Scientist: A loop lysine stands out on our target, cold shock-like protein CspA, with the antibody's light chain gathered around it.

The target sequence is METGIVKWFNDAKGFGFIMPENGGKDLFAHFSEIVGDGHKALIENQRVSYVTAQGAKGPHATQIRAM

The starting Fv is VH: EVKLVESGGDLVKPGGSLKLSCAASGFTFSNADMSWVRQTPDKRLEWVATIKGSDGSTYYPDSVKGRFTISRDNAKNTLYLQIDSLKSEDTAIYFCARLELEEAEWYWGQGTSVTVSS VL: DIVMTQSPATLSVTPGDRVSLSCRASQTVKEQLHWYQQKSHESPRLLIKFANELASGIPSRFSGSGSGSDFTLSINSVEPEDVGVYYCQNQSGNTYTFGGGTKLEIK

Colleague: That is Lys13. Numbering is sequential along each chain; antibody residues carry HC (heavy) or LC (light), and unlabelled residues are the target's. All structures and binding changes here are computed, not measured.

Scientist: Tell me whether HC p.Asn31Tyr/p.Glu103Asp affects binding.

Colleague: It doesn't appear to, in the prediction. HC Tyr31 rests on Ala53 as the asparagine does, and the shorter HC Asp103 still reaches Lys57. The starting Fv remains the working design.

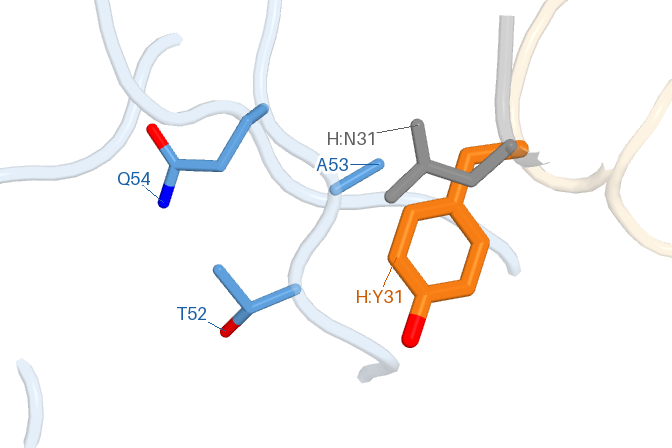
HC p.Asn31Tyr near Ala53 and Gln54, with the old side chain gray, the new one orange and target residues blue. In every panel, a dashed line is a polar contact in that particular model; the text goes by what most predictions agree on, which may be fewer bonds.

Scientist: Would one anticipate weaker binding with HC p.Asn31Tyr/p.Trp106Met plus LC p.Glu31Leu/p.Gln32Ile?

Colleague: No, far better binding is predicted, and this becomes the working design. LC Leu31 gives up a salt bridge to Lys13 but keeps its packing there and its backbone hydrogen bond with Ala12. LC Ile32 trades hydrogen bonds to His30 and the Lys13 backbone for packing against Lys13, still touching Phe31. Lysine's hydrocarbon stem may suit such nonpolar neighbours. HC Tyr31 shifts onto Gln54 and Gly55, HC Met106 makes no lasting contact, and HC Lys52 gains a hydrogen bond to Ser32. No single mutation can take the credit.

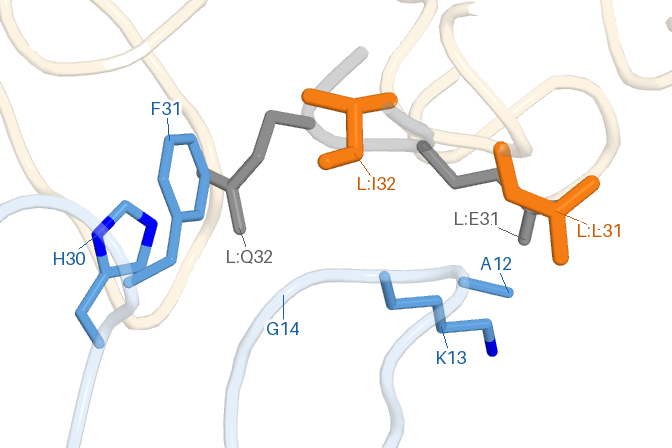
LC p.Glu31Leu/p.Gln32Ile beside Ala12, Lys13, His30 and Phe31.

Scientist: Should LC p.Leu31Trp/p.Phe50Tyr go into affinity maturation?

Colleague: Optional; predicted binding seems unaffected, so we leave it out. LC Trp31 spreads onto Phe31 and His39, swapping the Ala12 hydrogen bond for one to Asp11's backbone. But LC Tyr50 lacks the Phe15 contact, and LC Lys30 loses its Asp11 salt bridge. Gains and losses may cancel.

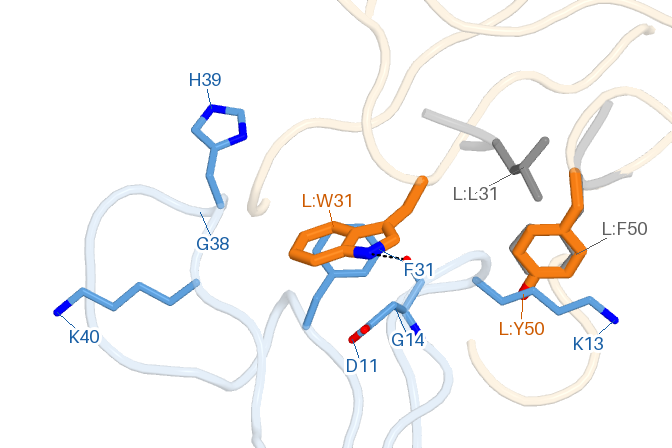
LC p.Leu31Trp/p.Phe50Tyr near Asp11, Lys13, Phe31 and His39, with the old binder overlaid on the new pose.

Scientist: Up, down, or flat: binding after HC p.Lys52Gln plus LC p.Lys30Thr?

Colleague: Sharply down, by prediction, with no reliable placement on the target. In the working design, HC Lys52 pairs with Glu33 and LC Lys30 with Asp11. Neutral replacements cannot make those salt bridges, though either mutation could be responsible.

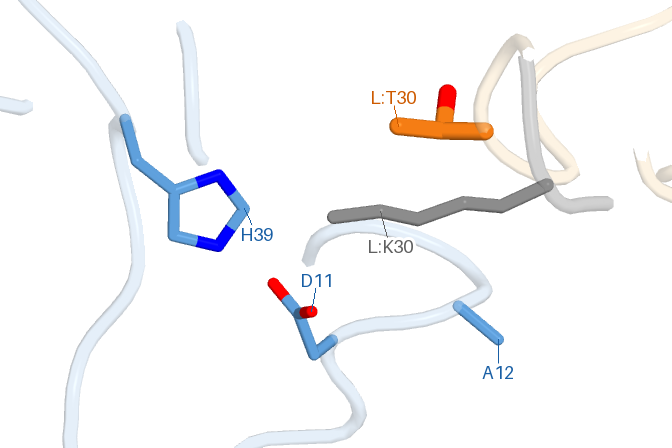
LC p.Lys30Thr near Asp11, Ala12 and His39, overlaid on the earlier design's pose.

Scientist: If the working design acquires HC p.Tyr31Met plus LC p.Leu31Phe, which way does binding move?

Colleague: Far downward, the prediction says. HC Met31 keeps the tyrosine's partners. LC Phe31 reaches Phe9 and Phe31 but loses the Ala12 backbone bond, while LC Lys30 loses its salt bridge. The tryptophan design has similar losses without an overall penalty, so they don't fully explain this.

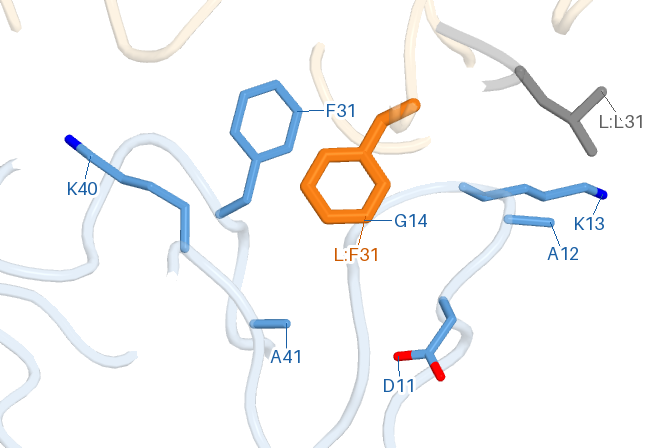
LC p.Leu31Phe near Asp11, Ala12, Lys13 and Phe31, with the old binder overlaid on the new pose.

Scientist: Tell me whether HC p.Leu101Asn plus LC p.Gln91Met changes binding.

Colleague: It seems to: predicted binding weakens greatly. HC Asn101 stays on His30 and adds a hydrogen bond to Ser32, and LC Met91 sits on Phe31 as the glutamine does. However, LC Leu31 lets go of Ala12, and HC Glu102 of Lys57. Perhaps a polar group beside His30 costs more to strip of water than its bond repays.

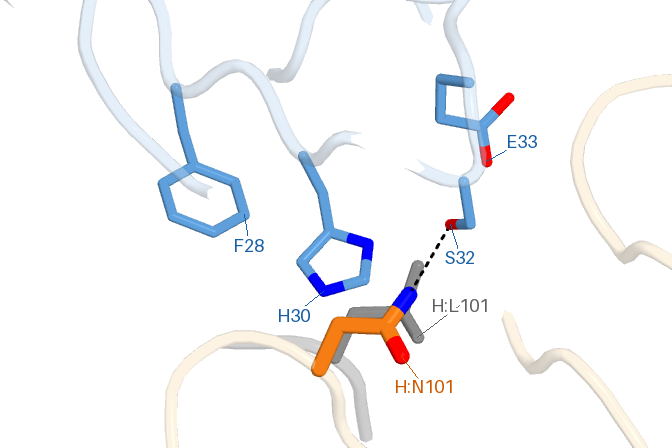
HC p.Leu101Asn beside Phe28, His30 and Ser32.

Scientist: Would one expect HC p.Arg98Lys/p.Leu101Ile plus LC p.Ser92His/p.Gly93Val to bind less well?

Colleague: Yes, weaker binding is expected. HC Ile101 adds Phe28 to its His30 contact and LC Val93 reaches Lys40, but HC Lys98 and LC His92 lose faint contacts with Ala56 and Phe31, respectively. LC Asn94 also loses its hydrogen bond to Ser32's backbone, possibly because replacing the neighbouring glycine constrains the loop.

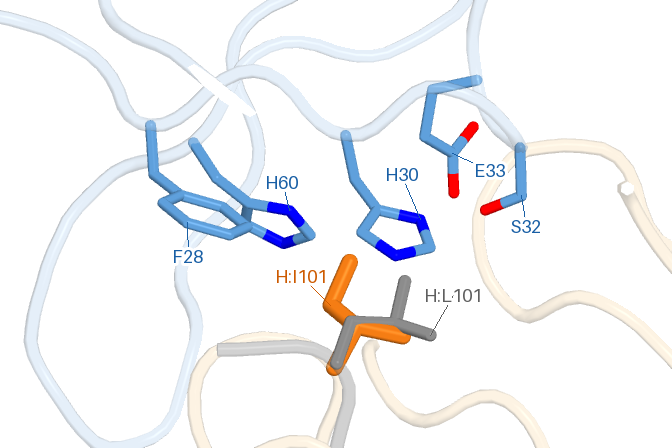
HC p.Leu101Ile near Phe28, His30 and Ser32.

Scientist: Does HC p.Ala32Phe plus LC p.Lys30Tyr belong in the maturation round?

Colleague: Yes; it seems to boost predicted binding and becomes the working design. HC Phe32 reaches Ala56, which the alanine doesn't, and HC Tyr31 now touches it too. LC Tyr30 lies against Ala12 and His39, giving up the Asp11 salt bridge and the His39 hydrogen bond. Broad aromatic surfaces plausibly compensate, and that salt bridge looks dispensable here.

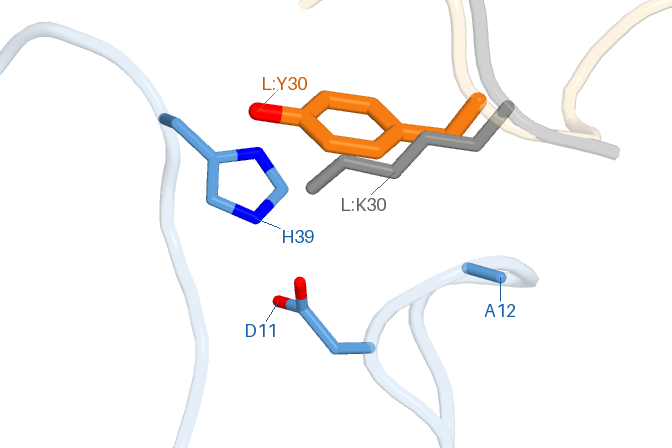
LC p.Lys30Tyr beside Asp11, Ala12 and His39.

Scientist: Up, down, or flat after HC p.Asp55Asn/p.Glu103Asp?

Colleague: Flat, as modelled, so neither is kept. HC residue 55 only grazes Gln63 either way, and HC Asp103 preserves the glutamate's salt bridge with Lys57. Either acid apparently serves.

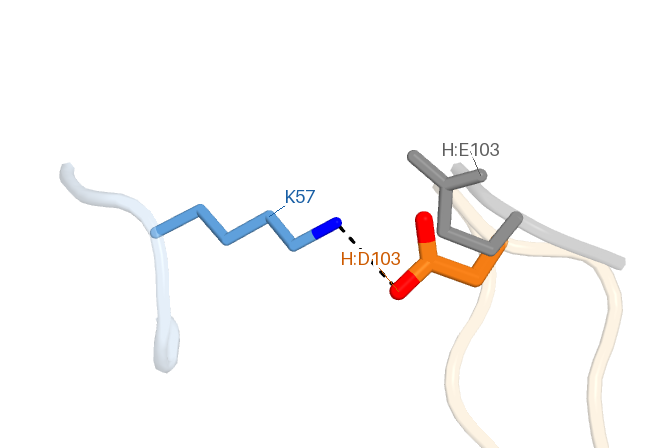
HC p.Glu103Asp beside Lys57.

Scientist: Suppose we add HC p.Lys52Asn plus LC p.Phe50Trp. Where does binding go?

Colleague: Steeply downward, most likely; the prediction finds no convincing complex. Asparagine is shorter than HC Lys52 and has no charge to offer Glu33. Tryptophan might also crowd the space LC Phe50 fills against Lys13 and Phe15.

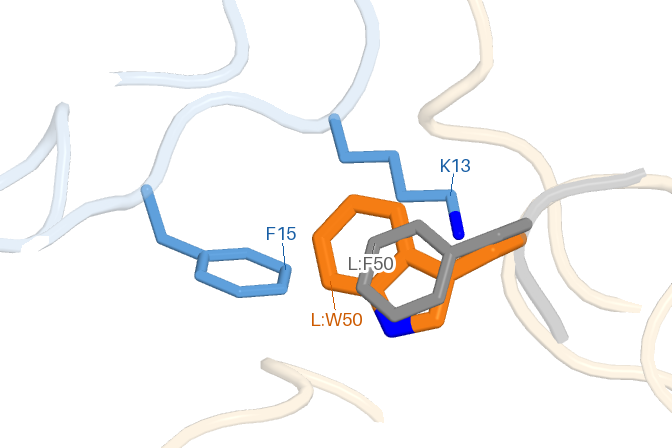
LC p.Phe50Trp near Lys13 and Phe15, overlaid on the earlier design's pose.

Scientist: Tell me whether LC p.Ile32Arg/p.Ser92Asn makes a difference.

Colleague: It doesn't appear to alter predicted binding, so the working design stands. LC Arg32 keeps the packing on Lys13 and Phe31, adding a salt bridge and a hydrogen bond with Asp11. LC Asn92, like the serine, merely brushes Phe31. The cost of desolvating new charges may offset their pairing.

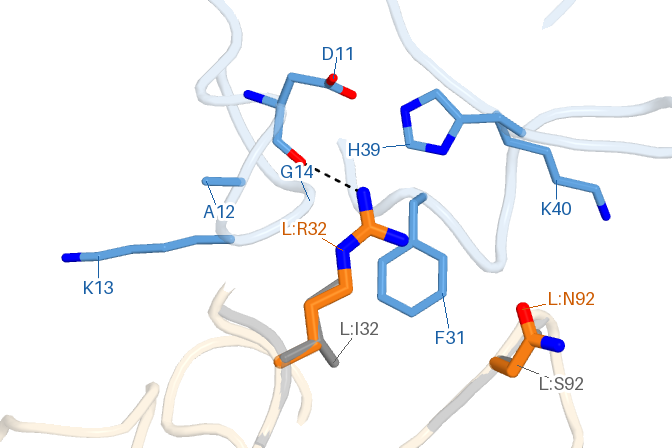
LC p.Ile32Arg/p.Ser92Asn near Asp11, Lys13 and Phe31.

Scientist: Would one anticipate poorer binding from HC p.Glu103Gln plus LC p.Glu53Tyr?

Colleague: Yes, the prediction is weaker. HC Glu103 pairs with Lys57 and LC Glu53 with Lys13, whereas their neutral replacements hardly reach those lysines. Since aspartate is tolerated at HC 103, charge probably matters at one or both positions.

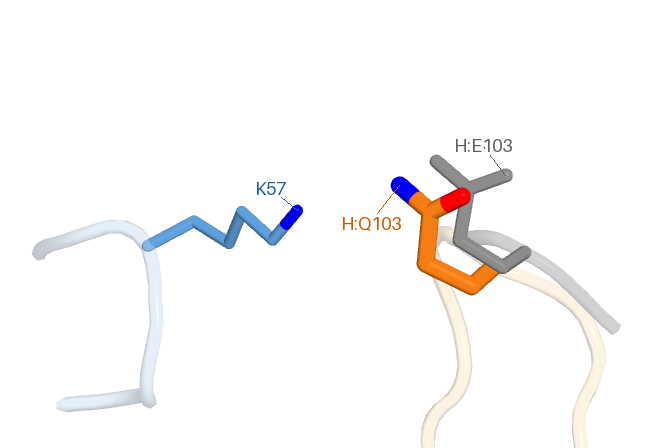
HC p.Glu103Gln beside Lys57.

Scientist: Should we take HC p.Glu102Tyr/p.Glu103His plus LC p.Leu31Phe/p.Phe50Ile forward?

Colleague: No; it seems to undermine predicted binding severely, leaving no trustworthy pose. It removes the acid facing Lys57 and replaces the residues lying on Phe28, Ala12, Lys13 and Phe15. The blame cannot be divided.

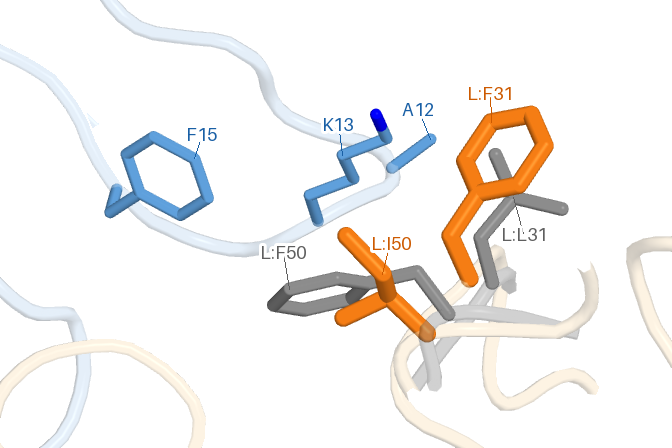
LC p.Leu31Phe/p.Phe50Ile near Ala12, Lys13 and Phe15, overlaid on the earlier design's pose.

Scientist: And binding after HC p.Gly53Ala/p.Glu100Asp: up, down, or flat?

Colleague: Up, by prediction, making this the working design. HC residue 53 has no steady target contact before or after, and HC Asp100 loses the glutamate's marginal contact with Lys57. The contacts don't explain the gain; an effect on loop shape is only a guess.

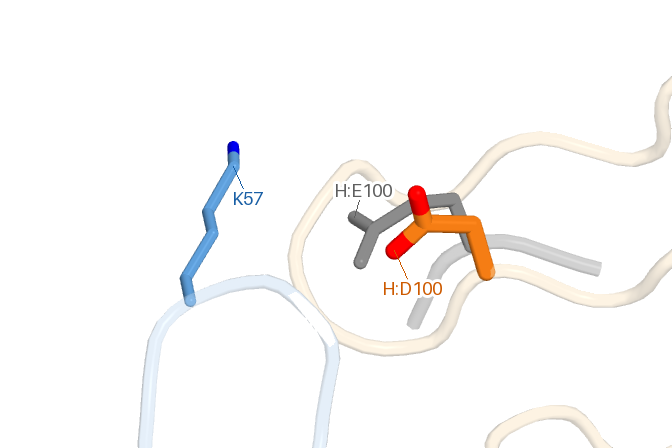
HC p.Glu100Asp near Lys57.

Scientist: Hypothetically, with HC p.Tyr31Gln/p.Lys52Tyr, which direction would binding move?

Colleague: Far downward, as computed, with no dependable pose. The ring covering Gln54, Gly55 and Ala56 goes, as does the lysine bonding to Ser32 and Glu33. Every design replacing HC Lys52 fares this way, although each carries another mutation.

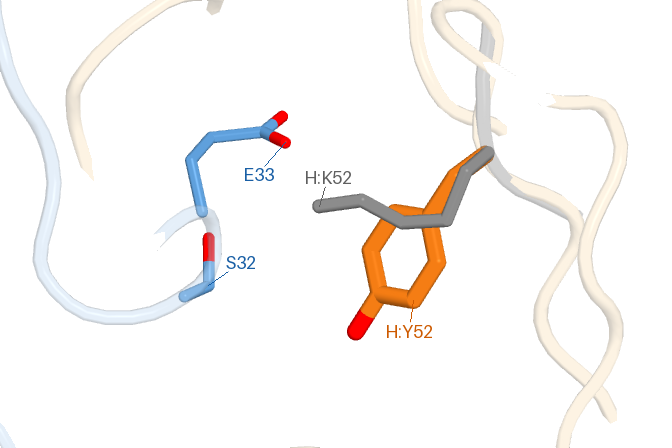
HC p.Lys52Tyr near Ser32 and Glu33, overlaid on the earlier design's pose.

Scientist: Which design is best overall?

Colleague: The one combining HC p.Asn31Tyr/p.Ala32Phe/p.Gly53Ala/p.Glu100Asp/p.Trp106Met with LC p.Lys30Tyr/p.Glu31Leu/p.Gln32Ile. It has a confidently modelled interface and is predicted to bind far better than the start.

Its sequence is VH: EVKLVESGGDLVKPGGSLKLSCAASGFTFSYFDMSWVRQTPDKRLEWVATIKASDGSTYYPDSVKGRFTISRDNAKNTLYLQIDSLKSEDTAIYFCARLDLEEAEMYWGQGTSVTVSS VL: DIVMTQSPATLSVTPGDRVSLSCRASQTVYLILHWYQQKSHESPRLLIKFANELASGIPSRFSGSGSGSDFTLSINSVEPEDVGVYYCQNQSGNTYTFGGGTKLEIK

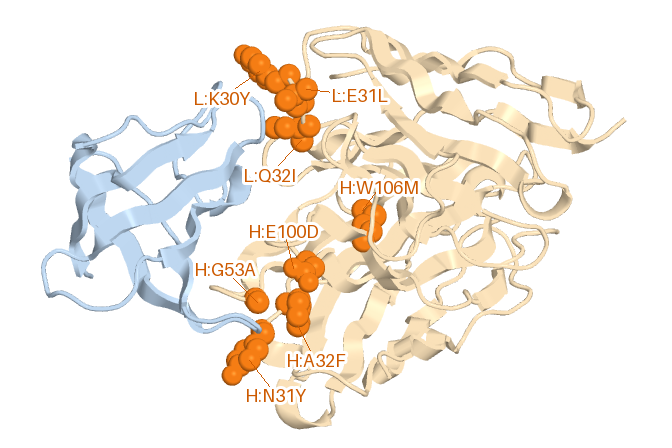
The whole final complex, with the target pale blue, the binder pale orange and side chains differing from the start as orange spheres.

Scientist: So what does this target want from a binder?

Colleague: The predictions favor nonpolar packing around Ala12, Lys13, Phe15 and Phe31, supplied by LC Leu31, LC Ile32 and LC Phe50, with LC Tyr30 against His39. They favor aromatics at HC 31 and 32 along Gln54 to Ala56, and HC Leu101 on His30. Complementary charges complete the interface: HC Lys52 for Glu33, an acid at HC 103 for Lys57, and LC Glu53 for Lys13.

Bearing in mind that mutations come in groups, the predictions argue against neutralizing those charges, putting phenylalanine at LC 31, or disturbing the loop that holds LC Asn94 against Ser32. Extra bulk or an added salt bridge does not by itself promise better predicted binding.